The starting design is a nanobody set against a mostly helical surface of its target, an HPt domain-containing protein from Cyclobacteriaceae. It makes contact through all three CDR loops and part of its framework.

Target: MIQLYADLKQKILEIAEGDEDFYKELTQAIYNGLIELKEVYSQGANEKDDLKIQQIRHKVKPTLMMFEFQTLIDELQLGKEIIESVGFNHEFYAHLEKFNNSLEDAIANTKLLLE

Starting nanobody: EVQLVESGGGVVQPGGSLRLSCAASGFIYIRDGMYWYRQAAGIERELIATINHVGKAKYVDSVKGRFTISRDNSENTMYLQMNSLRAEDTGLYYCARIDWREGLYEYWGQGTLVTVSS

Predicted structure:
Amino acid sequence: MIQLYADLKQKILEIAEGDEDFYKELTQAIYNGLIELKEVYSQGANEKDDLKIQQIRHKVKPTLMMFEFQTLIDELQLGKEIIESVGFNHEFYAHLEKFNNSLEDAIANTKLLLE
Amino acid sequence: EVQLVESGGGVVQPGGSLRLSCAASGFIYIRDGMYWYRQAAGIERELIATINHVGKAKYVDSVKGRFTISRDNSENTMYLQMNSLRAEDTGLYYCARIDWREGLYEYWGQGTLVTVSS
């Protein structure tokens, strides 16, 4: 079993290379990005707005990939595949529930690094 | 004002190689992340590779082992070395940058076309 966020602090520290201000900036940027992802993705789902979901997915994926948020990447891909095949149906909203739970976990673990 | 210009695209046979460049002009924050997207006709654009300011690279599975992203901070340039090219690699390749102080990526070029055909 792999710990999802056990090494997130170390990944941010490596990129910051001992610059405490940059470490704080990166951590805050990741946190803000995850919050925006939650808000915009949920809004897109409620409005059945595929373009809004596509846009937030593109906006956050580089950051998710750089910091290895693999669970979120996989779930975003699943959501894309569901929308493309069957649209905003019960499968999509089941995905949304799981995605929101995974995203809350990521947000909480990132928030702990801001404290 | 930051401008990005992609270059190095062209027509190549399957199995061939190309090297893309992304040159930046204007004031550049040296701690930016950089990345490549590609877009085939009629398909949503696809993130393919990222590189942070210290040179740590990440790739999507479809290009891993075949593509290498790199950057030269002294020249404000990023590169994508593409080896073992396949027909499915055909598309328009865009570079982008993330300024962490301003949020996620703000800058795109016009793209450079890569065509892999026999």

Residues are numbered sequentially along each chain, not by an antibody scheme. The binder's Y35, L47 and T50 gather around the target's P62, while W100 in CDR3 lies against a largely hydrophobic patch that includes the target's F22, L26 and F67. Salt bridges join the binder's R31, E44, K56 and K58 to the target's D19, R57, E14 and E68, respectively.

All structures here are modeled, and the effects on binding are estimates that no experiment has tested. Each round makes one or two changes to the parent, meaning the best design so far.

## Round 1: L104Y

Variant L104Y is predicted to lower affinity. In CDR3, leucine rests against the target's K59, V60 and T63, whereas tyrosine keeps only K59. The binder's T50 also loses contact with the target's P62 and M66, so the larger ring may disturb the wider fit. The starting design remains the parent.

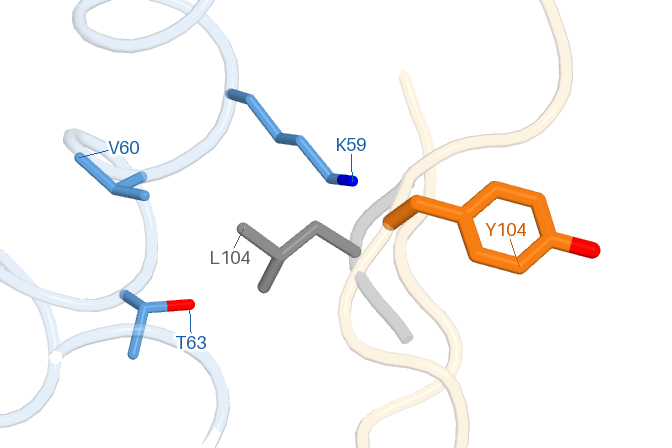
L104Y beside the target's K59, V60 and T63, with the old side chain in gray, the new one in orange and target residues in blue. The close-ups each come from a single predicted structure, whose polar contacts are dashed; some don't hold up in repeat predictions, and the text doesn't count them.

## Round 2: L104H

Compared with the parent, the binder carrying L104H shows a predicted loss of affinity. Histidine touches the target's G33, K59 and T63 and hydrogen bonds to T63, but gives up V60. Together with the tyrosine result, this suggests that the site suits an aliphatic side chain better than a ring. Leucine stays.

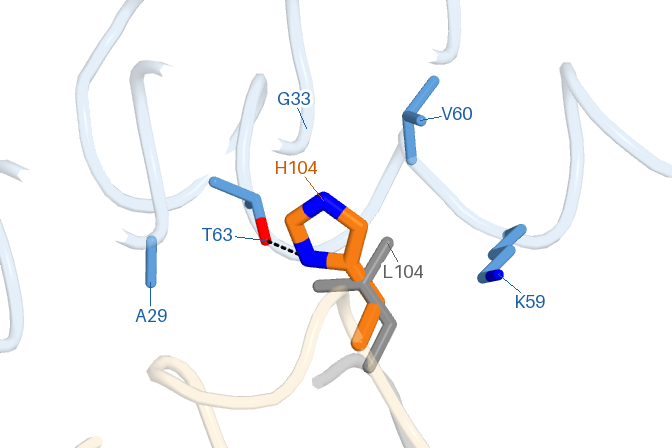
L104H with the target's A29, G33, K59, V60 and T63.

## Round 3: W100P

Relative to the parent, W100P is expected to bind worse. Tryptophan spans the target's F22, L26, T63, M66 and F67, while proline reaches only F22 and L26. Proline also restricts the loop's backbone, and new contacts from the binder's H53, I98 and R101 apparently do not compensate. The change is dropped.

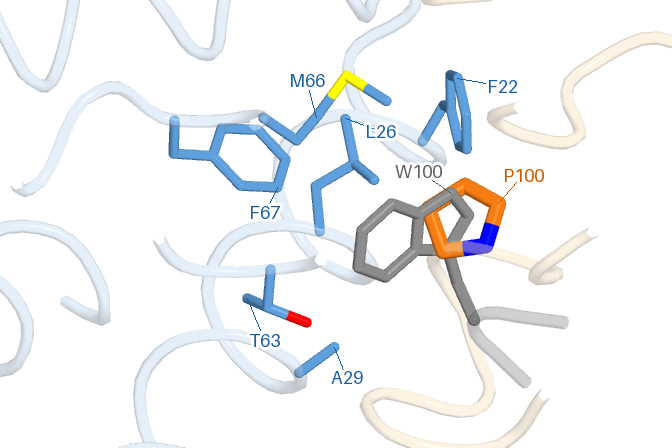
W100P with the target's F22, L26, A29, T63, M66 and F67.

## Round 4: T50I

Variant T50I is predicted to enhance affinity. Both side chains at this CDR2 position meet the target's P62, M65 and M66, and the binder's N52 now touches M66 as well. Isoleucine is larger than threonine and lacks its hydroxyl, which probably makes it a better match for proline and methionine. T50I joins the parent.

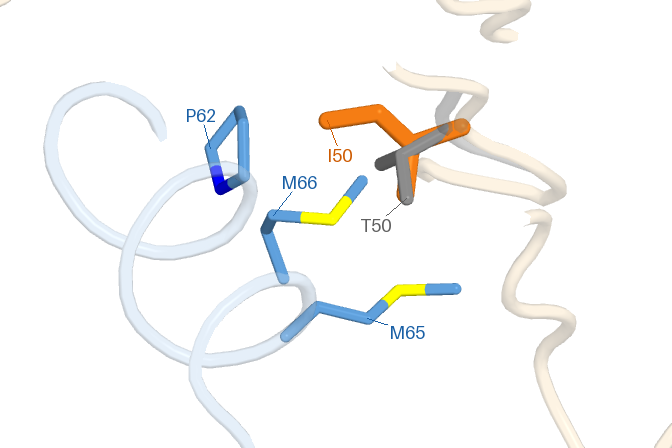
T50I against the target's P62, M65 and M66.

## Round 5: R101H and E106Y

Compared with the parent, the binder carrying R101H and E106Y shows a computed loss of affinity. Both changes lie in CDR3. Arginine rests on the target's E25, which histidine only grazes. Glutamate hardly reaches the target's H58 and K59, whereas tyrosine contacts K59 and P62 and hydrogen bonds to the K59 backbone. This round cannot separate the two effects, and neither change is kept.

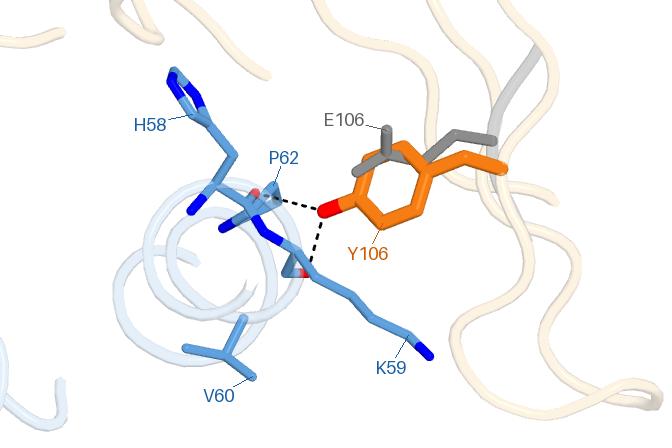
E106Y with the target's H58, K59, V60 and P62.

## Round 6: W100I

Relative to the parent, W100I is predicted to bind more weakly. Isoleucine holds on to the target's L26 and F67 but loses F22, T63 and M66. Hydrophobic character alone seems insufficient: like proline, isoleucine covers less of the patch than the broad indole ring does. Tryptophan stays.

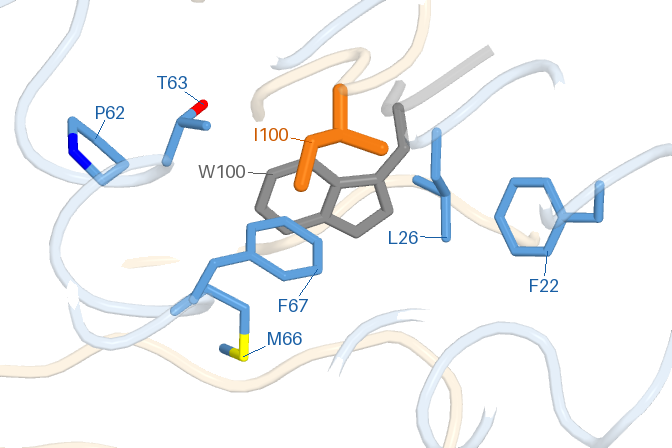
W100I with the target's F22, L26, P62, T63, M66 and F67.

## Round 7: E106Y

On its own, E106Y is predicted to lower affinity. Tyrosine again replaces glutamate's glancing contact with a hydrogen bond to the target's K59 backbone and packing against P62. Meanwhile, the binder's W100 loses the target's T63 and M66, so the local gain may come at the expense of the same loop's fit elsewhere. The parent is unchanged.

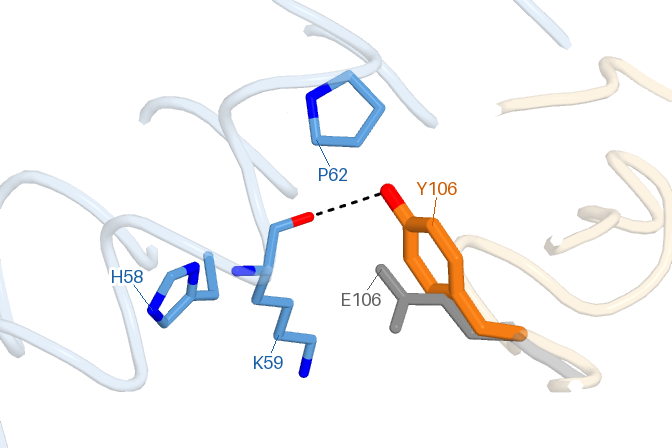
E106Y beside the target's H58, K59 and P62.

## Round 8: N52Q and E106D

Compared with the parent, the binder carrying N52Q and E106D shows essentially no change in predicted affinity. In CDR2, glutamine keeps asparagine's contact with the target's M66 and adds I15. The shorter aspartate at 106 has no lasting contact, and the binder's Y37 loses its hydrogen bond to the target's H58 backbone. These effects may be small or may cancel, and the parent stands.

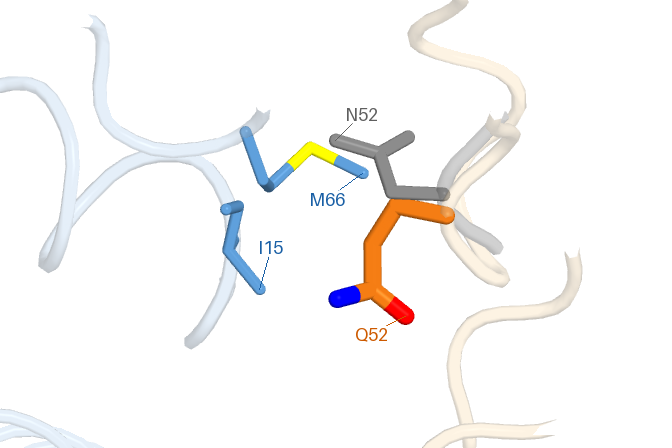
N52Q with the target's I15 and M66.

## Round 9: N52D and E106D

Relative to the parent, N52D with E106D is expected to bind about the same. Aspartate at 52 touches the target's M66 as asparagine does, while D106 again finds no steady partner and the binder's Y37 again loses its hydrogen bond. Position 52 seems to tolerate several polar side chains, at least in this pairing. Neither change carries forward.

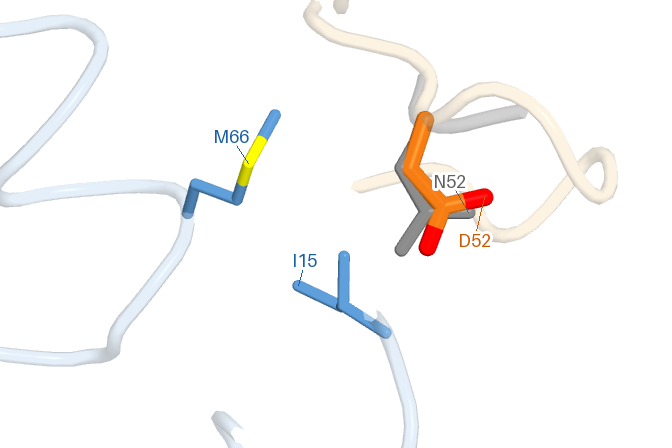
N52D with the target's I15 and M66.

## Round 10: R31N and K58M

The variant with R31N and K58M is predicted to have lower affinity. In CDR1, asparagine still touches the target's F22 but loses arginine's salt bridge to D19. In CDR2, methionine keeps the target's M65 and E68 and adds M66, yet cannot pair with E68's charge. The bridge from the binder's K56 to the target's E14 disappears too. Lost charge pairing is a plausible cause, though neither change is isolated, and both are dropped.

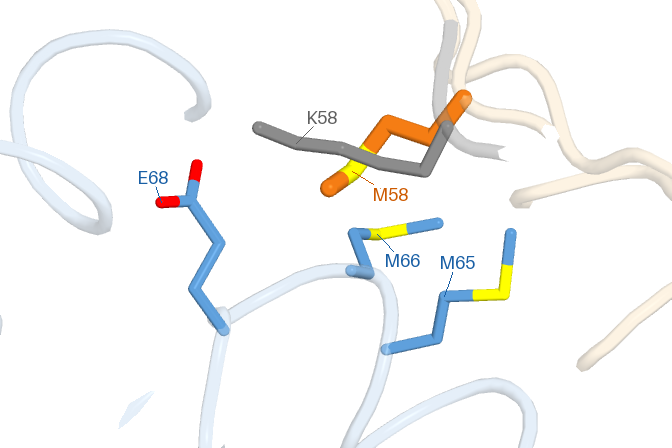
The binder's K58M with the target's M65, M66 and E68.

## Round 11: I50L

Compared with the parent, the binder carrying I50L shows about the same modeled affinity. Leucine retains the target's M65 and M66 while losing P62. A sizable hydrophobic group against the methionines may matter more than where it branches. Isoleucine stays.

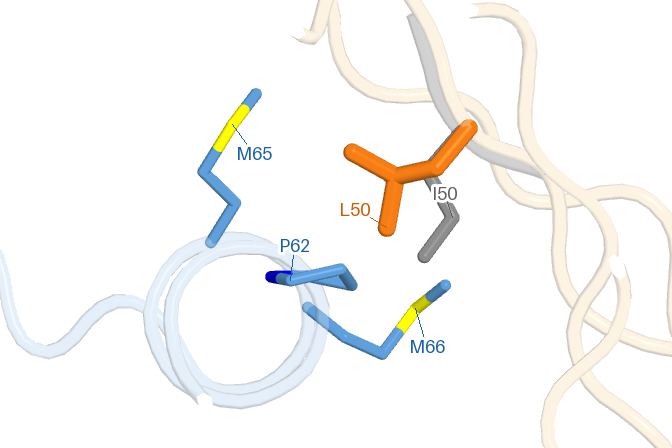
I50L against the target's P62, M65 and M66.

## Round 12: V54I

Relative to the parent, V54I is predicted to bind better. Valine in CDR2 rests on the target's E17, and the longer isoleucine also reaches E14. Glutamates have nonpolar carbons behind their charged tips, so extra packing there could explain the gain. Elsewhere, the binder's R45 gains contact with the target's H58 as Y37 loses its hydrogen bond to that residue. V54I joins T50I in the parent.

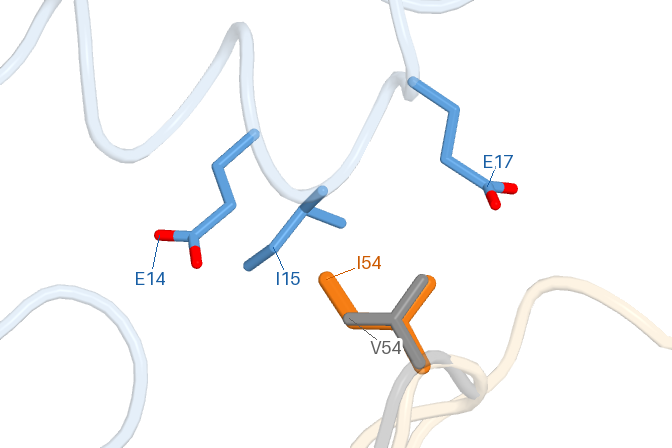
V54I with the target's E14, I15 and E17.

## Round 13: G33L and E106Q

Together, the binder changes G33L and E106Q are predicted to enhance affinity. Glycine in CDR1 has no steady contact, whereas leucine reaches the target's P62 and M66. Glutamine, which can donate a hydrogen bond where glutamate cannot, bonds to the target's H58 backbone and lies against K59.

The binder's Y37 also regains its bond to H58, although E44, L47 and W100 lose the target's K80, M65 and M66, respectively. Either change or both could drive the improvement, and both enter the parent.

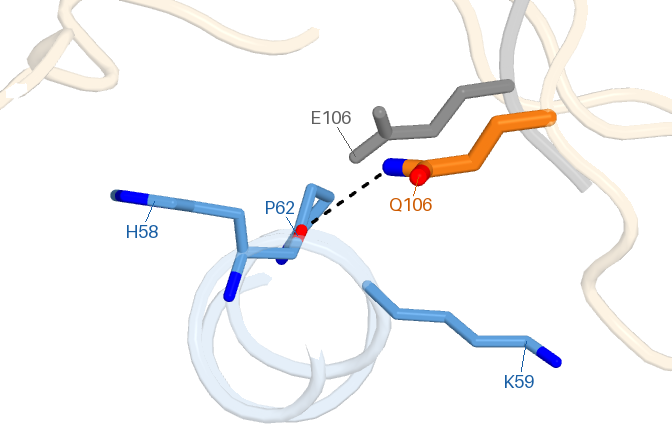
E106Q beside the target's H58, K59 and P62.

## Round 14: Y35V and I50A

Compared with the parent, the binder carrying Y35V and I50A shows a predicted loss of affinity. Valine in CDR1 preserves tyrosine's contact with the target's P62. Alanine, however, loses P62 and only brushes M65 and M66. Reduced packing at position 50 would fit the earlier rounds, but Y35V may contribute as well. Both are discarded.

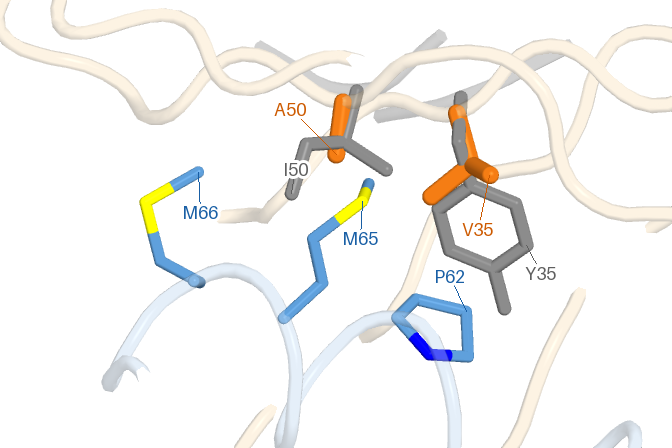
I50A and Y35V with the target's P62, M65 and M66.

## Round 15: Q106W

Relative to the parent, Q106W is expected to bind worse. Tryptophan still lies against the target's K59 but lacks glutamine's hydrogen bond to the H58 backbone. As with tyrosine here, aromatic bulk appears to be a poor fit. Glutamine stays.

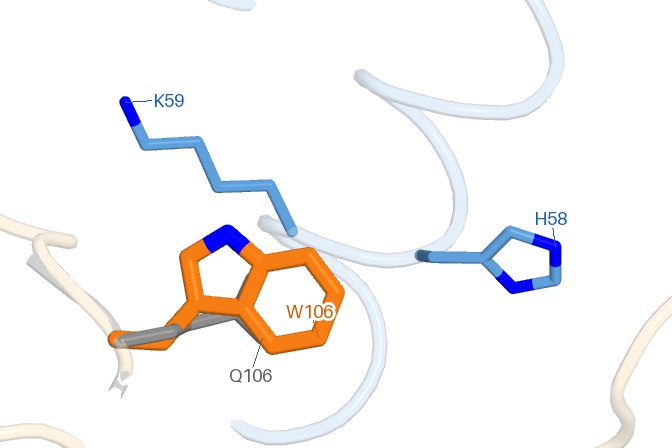
Q106W beside the target's H58 and K59.

## Round 16: Y59R

Variant Y59R is predicted to preserve affinity. Tyrosine and arginine alike only skim the target's M65 from this CDR2 position, which probably explains why such different chemistry matters so little. The binder's L47 regains contact with M65, but the change is not kept.

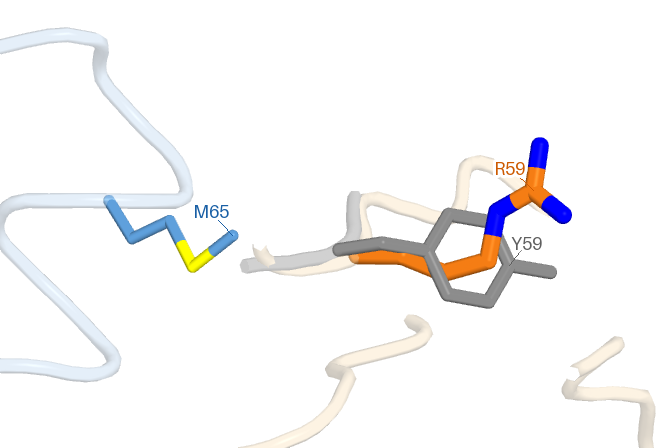
The binder's Y59R near the target's M65.

## Round 17: Y35I

Compared with the parent, the binder carrying Y35I shows no clear change in computed affinity. Isoleucine meets the target's P62 as tyrosine does, so the aromatic ring seems dispensable. Surrounding contacts shift both ways: the binder's W100 gains a hydrogen bond to the target's T63, for instance, while Y37 loses its bond to the H58 backbone. The parent keeps tyrosine.

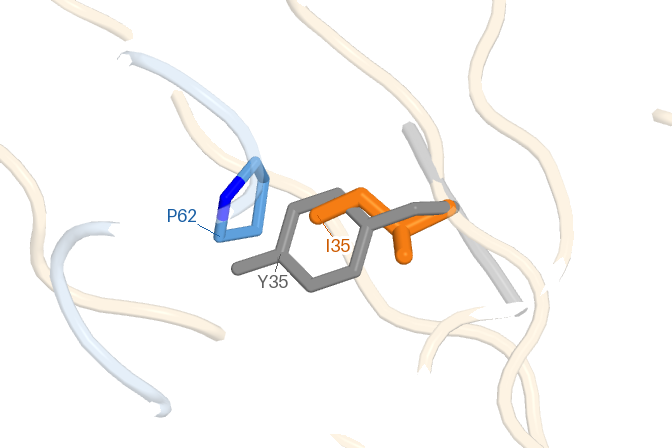
Y35I against the target's P62.

## Round 18: N52D and Q106D

Relative to the parent, N52D with Q106D is predicted to bind worse. D52 maintains contact with the target's M66, but D106 loses both the H58 backbone bond and the packing against K59. The same aspartates make little difference in round 9, where the parent has a loosely engaged glutamate at 106. That points toward the loss of glutamine, without isolating it. Neither change is kept.

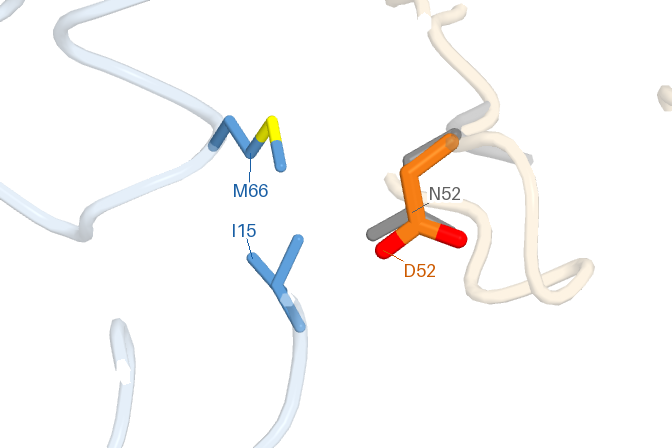
N52D beside the target's I15 and M66.

## The final design

The best design is the one from round 13, carrying G33L, T50I, V54I and E106Q. It is predicted to bind far better than the starting nanobody, and its interface is modeled with confidence.

Final nanobody: EVQLVESGGGVVQPGGSLRLSCAASGFIYIRDLMYWYRQAAGIERELIAIINHIGKAKYVDSVKGRFTISRDNSENTMYLQMNSLRAEDTGLYYCARIDWREGLYQYWGQGTLVTVSS

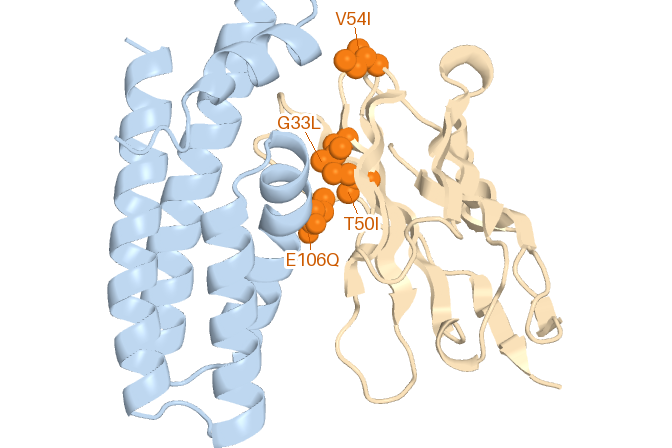
The whole final complex, with the target in pale blue, the binder in pale orange and the side chains that differ from the start as orange spheres.

## What this target wants

The predictions favor hydrophobic coverage of the target's P62, M65 and M66. Binder position 50 suits isoleucine or leucine, and position 35 accepts tyrosine or isoleucine. Leucine at 33 adds to this cluster, though its benefit is seen only alongside E106Q. In CDR3, the favored choices are a broad tryptophan at 100, over the target's F22, L26 and F67, and leucine at 104, beside T63.

Around that core, the predictions favor isoleucine over valine at binder position 54, against the target's E17, and glutamine at 106, which joins the binder's Y37 in hydrogen bonding to the target's H58 backbone. They also support keeping the binder's positive R31, K56 and K58 opposite the target's D19, E14 and E68. Binder positions 52 and 59 appear more forgiving.

The changes to avoid, by these predictions, are smaller side chains at 100, rings at 104 or 106, shrinking 35 and 50 together, and removing the charges at 31 and 58 together. A new hydrogen bond is not enough by itself, since the favored side chains also suit the shape and chemistry of the surface they meet.